# Side-chain changes in a minibinder against a mycobacterial ATP-binding protein

Target, an ATP-binding protein from Mycobacterium (possibly one domain of it): MTAVSHSHTPTTSLRRVGLADPLTAAGLRHDLGYWLQRVVTPPISATRYADILCSVNEALANCAEHAYDKQPVPGAITLQATYDADRHTVRVCVADHGAWRPPVSDGDDLRGRGLALMQALADRCTVERHPEGTMICLDYDTSPD

Starting minibinder, 88 residues: EKYDKKIIKEIIKSLKEILKQNNLEDIQRILFDAMLKIQDRSVYSSDRELYKLLRKIVRKYFGYKIKGDFKKAKNYIKKEIKKLEKML

The two are predicted to dock like this:
Amino acid sequence: MTAVSHSHTPTTSLRRVGLADPLTAAGLRHDLGYWLQRVVTPPISATRYADILCSVNEALANCAEHAYDKQPVPGAITLQATYDADRHTVRVCVADHGAWRPPVSDGDDLRGRGLALMQALADRCTVERHPEGTMICLDYDTSPD
Amino acid sequence: EKYDKKIIKEIIKSLKEILKQNNLEDIQRILFDAMLKIQDRSVYSSDRELYKLLRKIVRKYFGYKIKGDFKKAKNYIKKEIKKLEKML
């Protein structure tokens, strides 16, 4: 198969599911980092790589810390990533299946406050909250500079 | 209740380096590298609180920077360095 034979290259994806605990969250981040380095062409810039890993890490860590602090058994985290080579776009979605909880009005920055960081680092940030869980999707332009 | 002093020293080093930078990309790179590296070392419960502390510092720094309050951001970082040095 050659890229010249068609107008669109195939989309490459990663999907992982694990328990919402700190070890799993770190492992998912490592898997994403490894995947990005293998699939993004031309090679992803160091700045974009760090932006993606840092912003996705906030989503993963919030799931792991939320589930551990509030429940005796952690829920699930789903990580989905896609790379569209024609559009130079990486999309990463992180979903948990825990019960939605309203924000607590206090000075604690660990929950919900990571959203500002995610919004600052991603080109687009979409948050969907449902009774069955929360999904955050982050889009990044990986075009060469 | 005692924290790994090696991790505390690494956090302090990164925060001091950030204060020397005038380039946003370099500041972001240093900060993110430090946070992710400490996560890798701090999966264990006591060191995980240092990771959570660094994440909070990162979030607050970006909050000031996004609002254009760069002077407040640097002053905040200076205060956090002093707090961390007292933990050594």

The site lay on the target's helices and took in three main stretches: Pro22 to His30, Ala46 to Glu65, and Arg113 to Leu121. It offered a mixture of charged, polar and nonpolar side chains.

All structures here were modelled, and every effect on binding is a prediction, not a measurement. Each round made one change to the incumbent, the best design up to that point. The first incumbent was the starting design, which the modelling could not place reliably on the target.

## Round 1: M35V

As a variant of the incumbent, M35V was predicted to be about an equally effective binder. The change replaced a long, flexible methionine in the binder's helix 2 with a short, branched valine. Met35 had no dependable position against the target, and Val35 only grazed the target's Asn57. The starting design was kept.

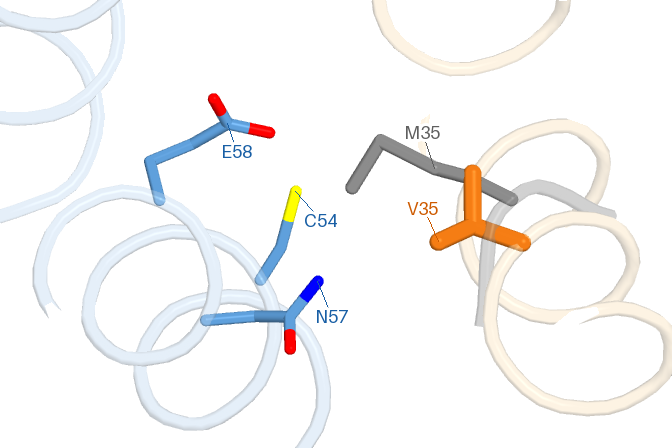
M35V near target Cys54, Asn57 and Glu58, with the old side chain in gray, the new one in orange and target residues in blue. Throughout, dashed lines are the polar contacts of just the one model drawn; the text counts only contacts that most of the models share.

## Round 2: F62K

The F62K variant was predicted to engage the target less strongly than the incumbent did. An aromatic ring in helix 3 of the binder gave way to a flexible, positively charged chain. Neither version settled into a reliable pose, so contacts could not explain the decline. Phe62 stayed.

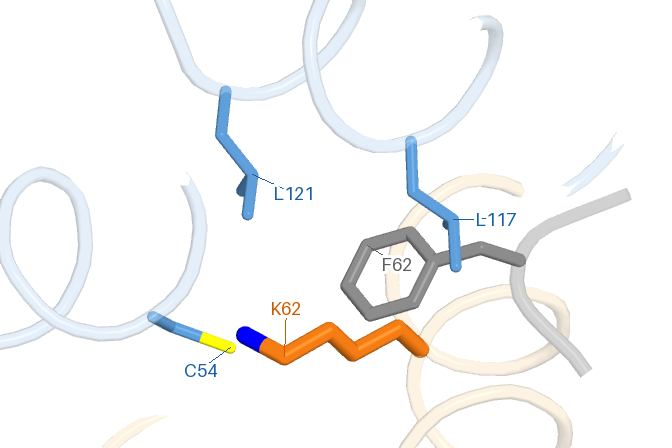
F62K with target Cys54, Leu117 and Leu121.

## Round 3: R59D

R59D was classed as roughly affinity-preserving in the predictions. It reversed a charge in the binder's helix 3, but the placement on the target was uncertain both before and after. A tie between two such designs said little about what the position preferred, and the change was not adopted.

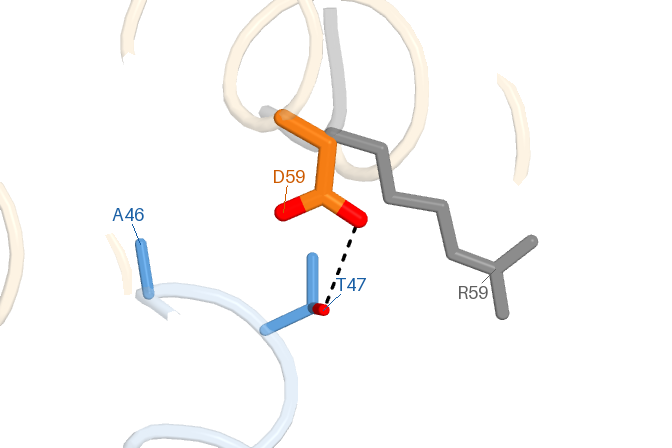
R59D with target Ala46 and Thr47, the old binder laid onto the new pose.

## Round 4: R48Y

Introducing R48Y into the binder greatly increased its predicted affinity. With Arg48 in helix 3, the binder had lacked a defined pose. Tyr48 packed against the target's Pro22 and Glu65 and hydrogen-bonded to Glu65.

Tyrosine combines a flat ring, which sits well against proline, with a hydroxyl that can donate a hydrogen bond to a carboxylate. That combination probably helped fix the binder in one orientation. R48Y became the incumbent.

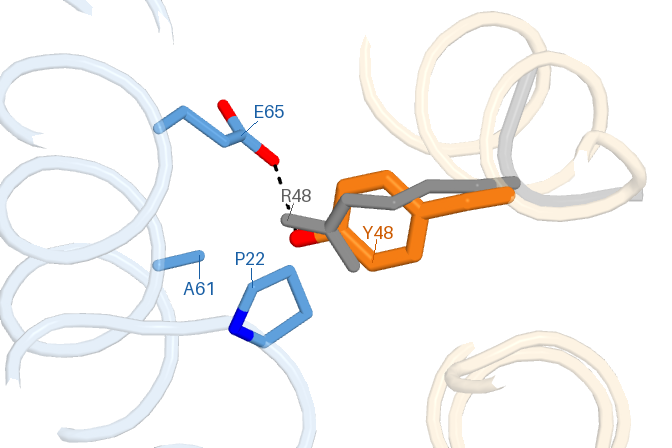
R48Y with target Pro22, Ala61 and Glu65.

## Round 5: L36V

Relative to the new incumbent, L36V was a weaker binder in the modelling. Leu36, in the binder's helix 2, had rested against target Arg29, Leu53, Cys54 and Asn57, with a backbone hydrogen bond to Arg29. Val36 kept only the packing against Arg29. Nearby, the binder's Phe32 picked up target Tyr49 and Leu53 but lost Leu121. Valine seemed too short to reach across this patch, and Leu36 was retained.

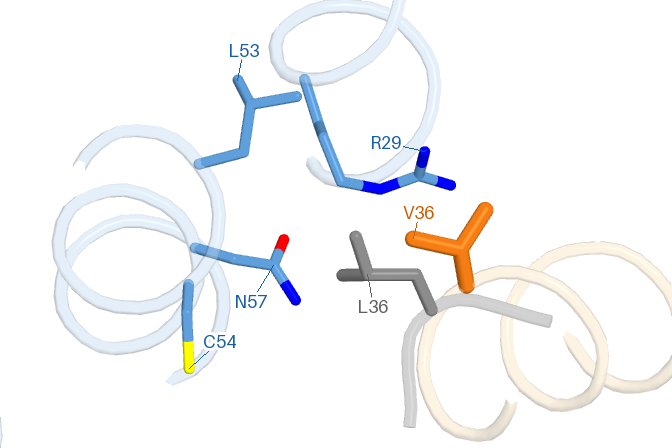
L36V with target Arg29, Leu53, Cys54 and Asn57.

## Round 6: Y51E

The Y51E variant was computed to engage the target far less strongly than the incumbent did. Tyr51, in helix 3 of the binder, had hydrogen-bonded to the target's Asn57. With glutamate there, the complex no longer had a reliable pose. The change removed a ring and brought negative charge toward a helix that already carried target Glu58 and Glu65, and either effect could have contributed. It was discarded.

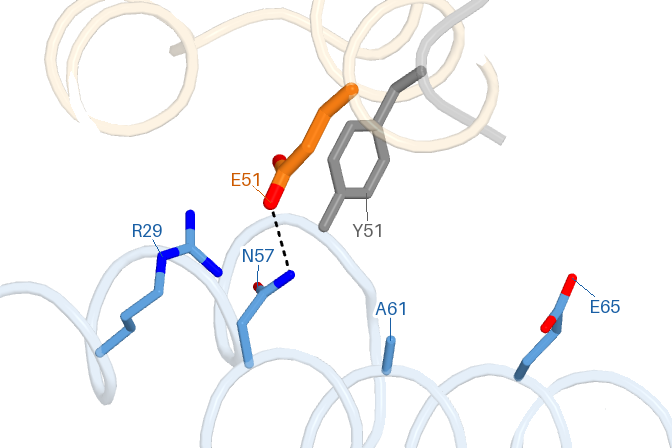
Y51E with target Arg29, Asn57, Ala61 and Glu65.

## Round 7: R55T

R55T was predicted to be strongly affinity-lowering. From helix 3, the binder's Arg55 had formed salt bridges with target Glu58 and Glu65 and a hydrogen bond to Asn62. The threonine variant could not be placed with any certainty. Arginine spreads its positive charge over a broad group that can serve several partners, and a short, neutral side chain presumably could not stand in for it. Arg55 stayed.

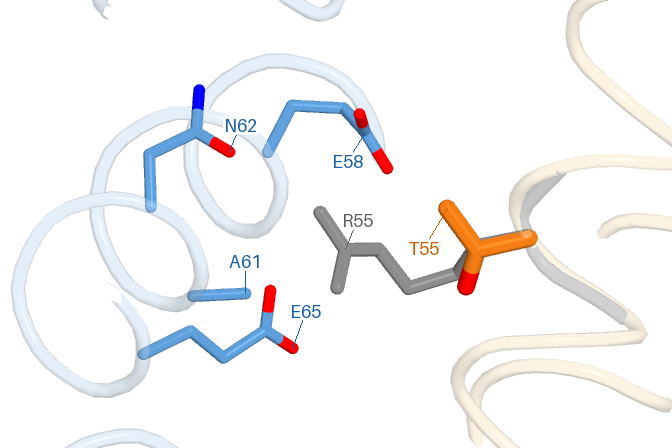
R55T with target Glu58, Ala61, Asn62 and Glu65, the variant laid onto the earlier design's pose.

## Round 8: L36P

Introducing L36P sharply decreased the binder's predicted affinity. Where Leu36 had spanned target Arg29, Leu53, Cys54 and Asn57, Pro36 merely brushed Arg29, and the backbone hydrogen bond was gone. The binder's Met35 also lost its packing against target Cys54. Proline is compact and lacks the amide hydrogen that a helix normally uses, so it probably both underfilled the patch and disturbed helix 2. The incumbent stood.

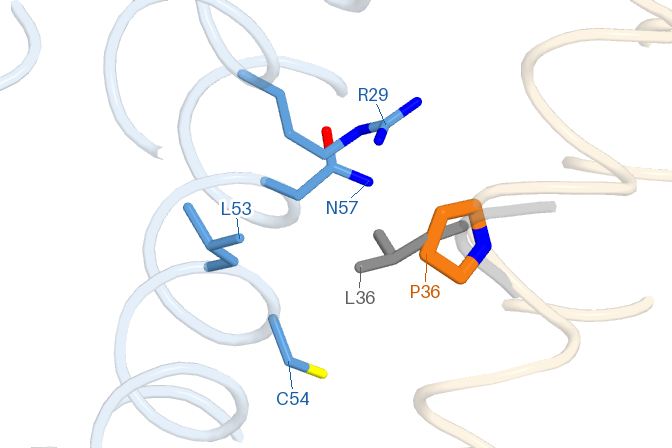
L36P with target Arg29, Leu53, Cys54 and Asn57.

## Round 9: L36F

As a variant of the incumbent, L36F was predicted to be a stronger binder. Phe36 packed against the same target residues as Leu36 had (Arg29, Leu53, Cys54 and Asn57), although without the backbone hydrogen bond to Arg29. Since no partner was added, the gain may have come from the broader ring filling the same space more completely. The incumbent now carried R48Y/L36F.

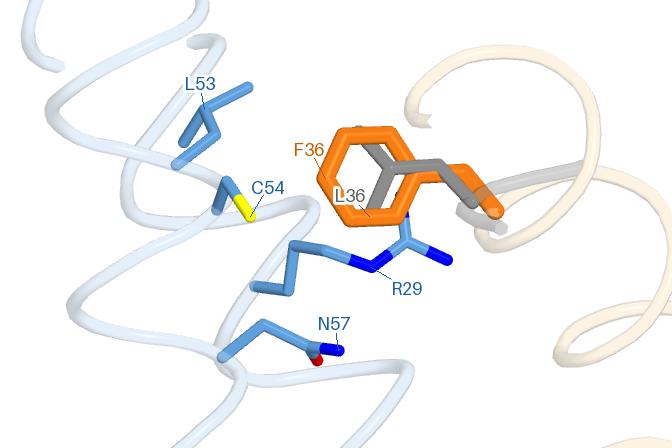
L36F with target Arg29, Leu53, Cys54 and Asn57.

## Round 10: K52R

The K52R variant was expected to engage the target about as strongly as the incumbent did. Lys52, in the binder's helix 3, had lain against target Glu65. Arg52 kept that contact and added a salt bridge to the same residue. An exposed ion pair competes with water and often yields little net benefit, which may be why the two basic residues performed alike. Lys52 was kept.

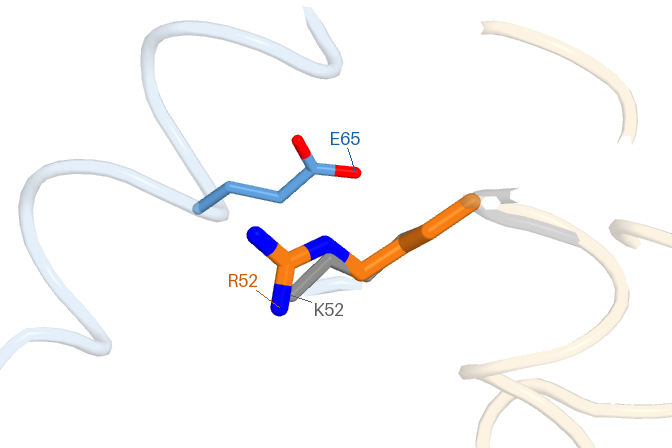
K52R with target Glu65.

## Round 11: D40A

D40A came out as strongly affinity-lowering in the predictions. Asp40, in helix 2 of the binder, had formed a salt bridge with target Arg29, and had both hydrogen-bonded to and packed against His30. Ala40 held no lasting contact with the target, and the binder's Lys52 also came away from target Glu65. The carboxylate appeared to be an anchor whose removal was felt across the interface. The change was dropped.

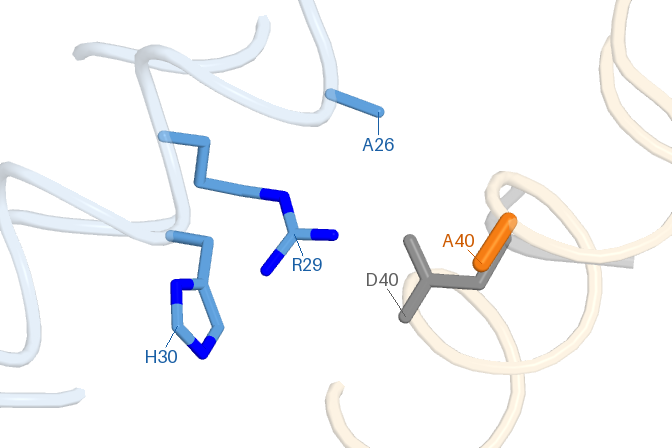
D40A with target Ala26, Arg29 and His30.

## Round 12: K52P

Introducing K52P into the binder greatly decreased its modelled affinity. Pro52 lost the contact that lysine had made with target Glu65. One helical turn away, the binder's Tyr48 lost both its hydrogen bond and its packing with that glutamate. Binder Arg55 gained contact with target Ala61, which evidently did not compensate. The effect on neighbours suggested that proline had distorted this part of helix 3, and the incumbent was unchanged.

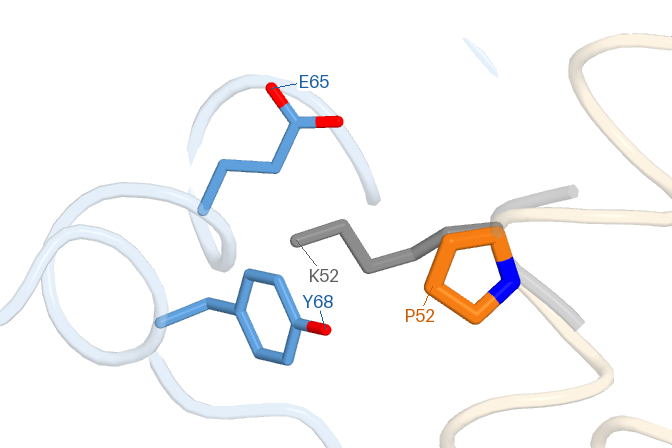
K52P with target Glu65 and Tyr68.

## Round 13: K52E

Compared with the incumbent, K52E was predicted to be a weaker binder. In place of the lysine lying against target Glu65, it put a negative charge close to that acid. The binder's Tyr48 also stopped packing against Glu65. Repulsion was the likely cause, consistent with lysine and arginine both being tolerated here. Glutamate suits helices better than proline does, which may explain the smaller penalty. Lys52 stayed.

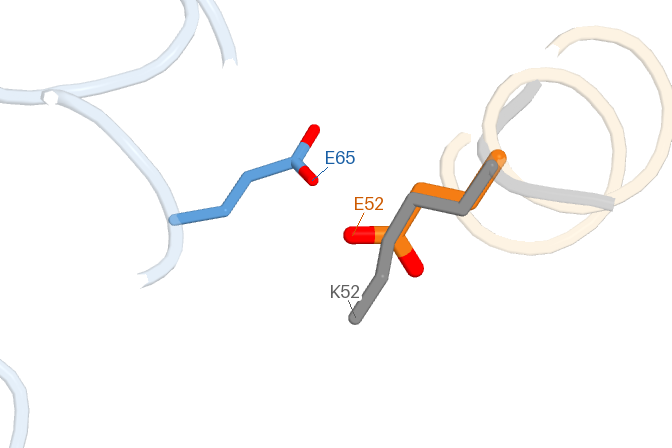
K52E with target Glu65.

## Round 14: R59N

The R59N variant engaged the target less strongly than the incumbent did, according to the modelling. In the incumbent, binder Arg59 formed a salt bridge with target Glu58, hydrogen-bonded to the backbone of Gly112, and packed against Gly112 and Gly114. Asn59 managed only a hydrogen bond to Glu58, and binder Tyr48 lost its packing against target Glu65.

Arginine's charge and reach both seemed useful once the binder had a defined pose. The earlier tie for R59D had come before there was such a pose to disturb. Arg59 was retained.

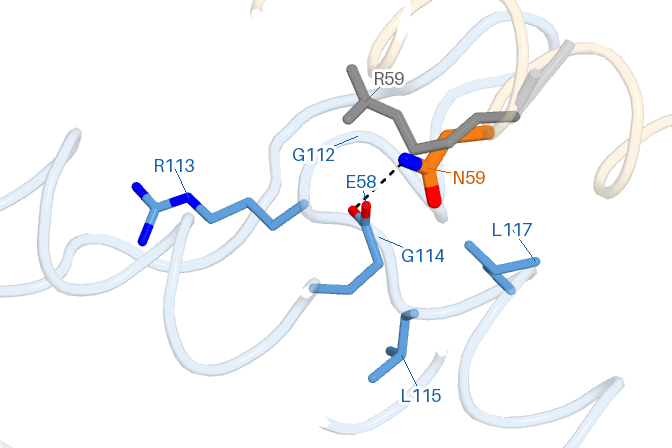
R59N with target Glu58, Gly112, Arg113 and Gly114.

## Round 15: D40E

D40E was computed to be strongly affinity-lowering. Like Asp40, the binder's Glu40 formed a salt bridge with target Arg29 and both hydrogen-bonded to and packed against His30. The contacts therefore did not explain the loss. The extra methylene may have forced a less favorable geometry, and in any case keeping the charge was not enough. Asp40 remained.

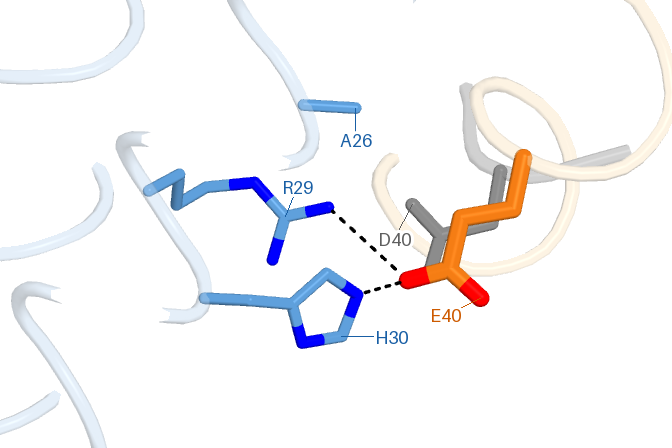
D40E with target Ala26, Arg29 and His30.

## Round 16: I30K

Introducing I30K into the binder increased its predicted affinity. Neither isoleucine nor lysine at this helix 2 position made steady contact with the target. Elsewhere, the binder's own Arg29 began to pack against target Ala46, while binder Arg55 lost its salt bridge with target Glu58.

These shifts gave no clear reason for the gain, which may have reflected a small adjustment in how helix 2 sat. The change was carried forward, making the incumbent R48Y/L36F/I30K.

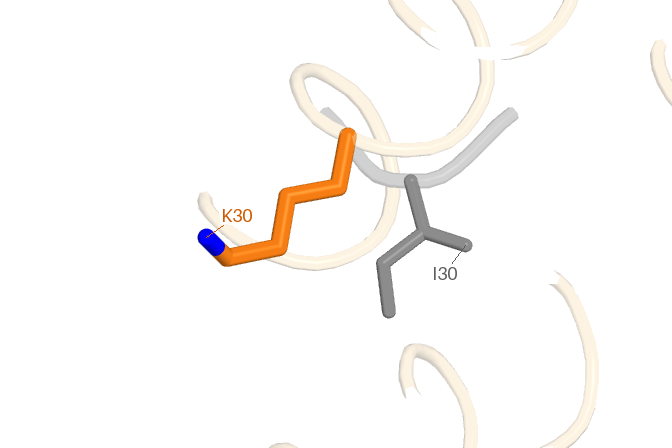
I30K, with no target residue close enough to be drawn.

## Round 17: V43W

As a variant of this incumbent, V43W was predicted to be a weaker binder. Val43, in the loop between binder helices 2 and 3, had packed against target Pro22 and Leu23. Trp43 touched the same residues and gained no others, so the contacts left the decline unexplained. The bulky indole may have been awkward to accommodate where valine already sufficed. Val43 was kept.

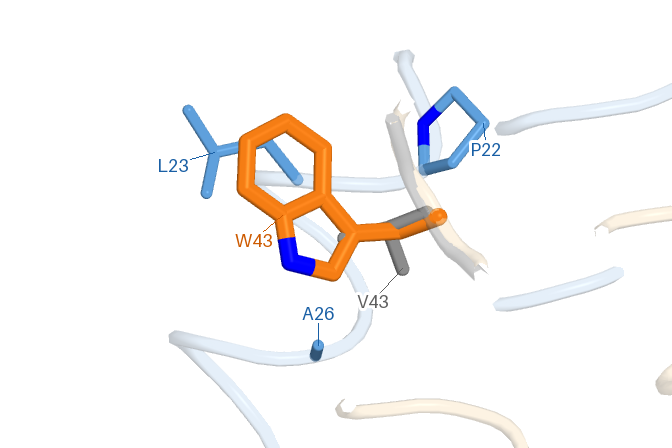
V43W with target Pro22, Leu23 and Ala26.

## Round 18: F36W

The F36W variant was modelled as engaging the target less strongly than the incumbent did. Trp36 kept phenylalanine's contacts with target Arg29, Leu53 and Cys54, but exchanged Asn57 for Ala50. The binder's Arg55 regained its salt bridge with target Glu58 without offsetting the loss.

The larger ring apparently sat differently in the patch. Taken with the valine and leucine results, this suggested a best size close to that of phenylalanine. Phe36 stayed.

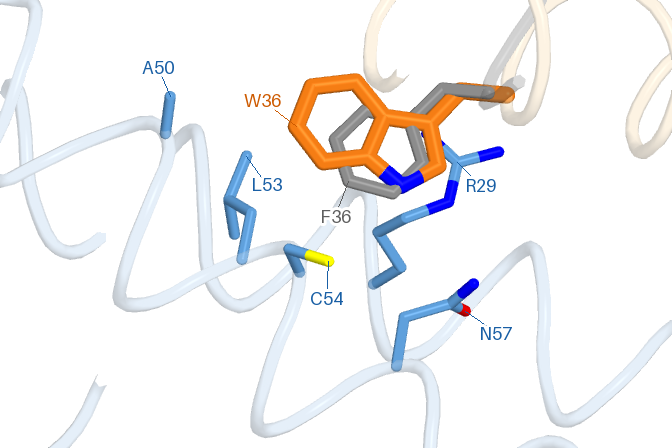
F36W with target Arg29, Ala50, Leu53, Cys54 and Asn57.

## Round 19: D40A

D40A, made this time on the incumbent carrying Lys30, was again predicted to be strongly affinity-lowering. Alanine gave up the salt bridge to target Arg29 and the hydrogen bond and packing with His30, and formed no stable contact in their place. The binder's Gln28 also lost its hydrogen bond to target Asp51. The need for aspartate thus held in both backgrounds, and the change was rejected.

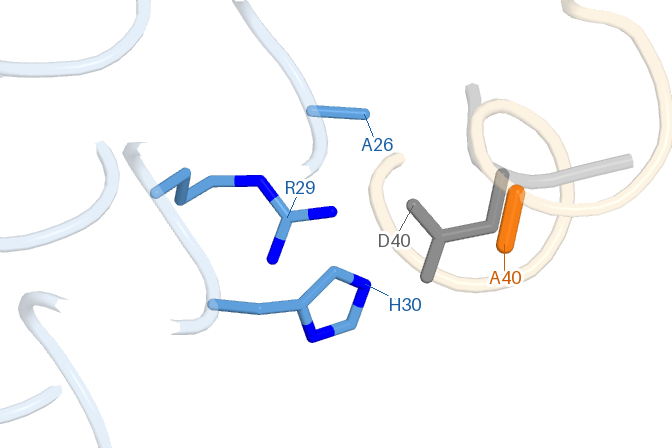
D40A in the Lys30 background, with target Ala26, Arg29 and His30.

## The resulting design

The best design overall was R48Y/L36F/I30K. It had a confidently modelled interface and was predicted to bind far better than the starting design, with R48Y providing the largest step.

Final sequence: EKYDKKIIKEIIKSLKEILKQNNLEDIQRKLFDAMFKIQDRSVYSSDYELYKLLRKIVRKYFGYKIKGDFKKAKNYIKKEIKKLEKML

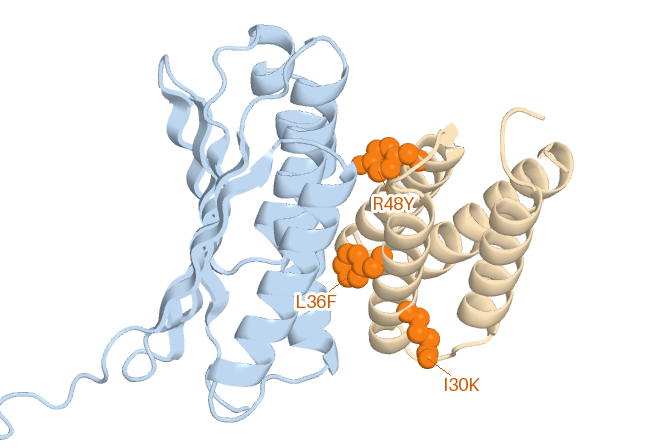
The whole final complex, with the target in pale blue, the binder in pale orange and the side chains that differ from the start as orange spheres.

## What the target wants from a binder

Along binder helix 2, the predictions favored phenylalanine at position 36, against target Arg29, Leu53, Cys54 and Asn57, and specifically aspartate at position 40, against target Arg29 and His30. Lysine was preferred to isoleucine at position 30, for reasons that remained unclear. In the loop, valine did better than tryptophan at position 43, beside target Pro22 and Leu23.

Along binder helix 3, they favored tyrosine at position 48, spanning target Pro22 and Glu65, and tyrosine at position 51, hydrogen-bonded to target Asn57. The target's acidic Glu58 and Glu65 were best met by long, basic side chains: arginine at binder positions 55 and 59, and lysine or arginine at 52.

Binder Phe62 covered target Leu117, Ala120 and Leu121 in the final model, a nonpolar setting consistent with the earlier predicted penalty for lysine. Other binder residues contributed but were never varied. Phe32 lay against target Ala50, Asp51, Cys54 and Leu121, Tyr44 against Leu23, and Arg29 against Ala46, while Gln28 hydrogen-bonded to target Asp51 and Gln39 to target Arg29 and Asn57.

The predictions disfavored proline within the contacting helices, acidic residues at binder positions 51 and 52, short neutral replacements for Arg55 and Arg59, and side chains that underfilled or overfilled position 36. Even a conservative swap was costly at position 40, where both alanine and glutamate were predicted to weaken binding greatly.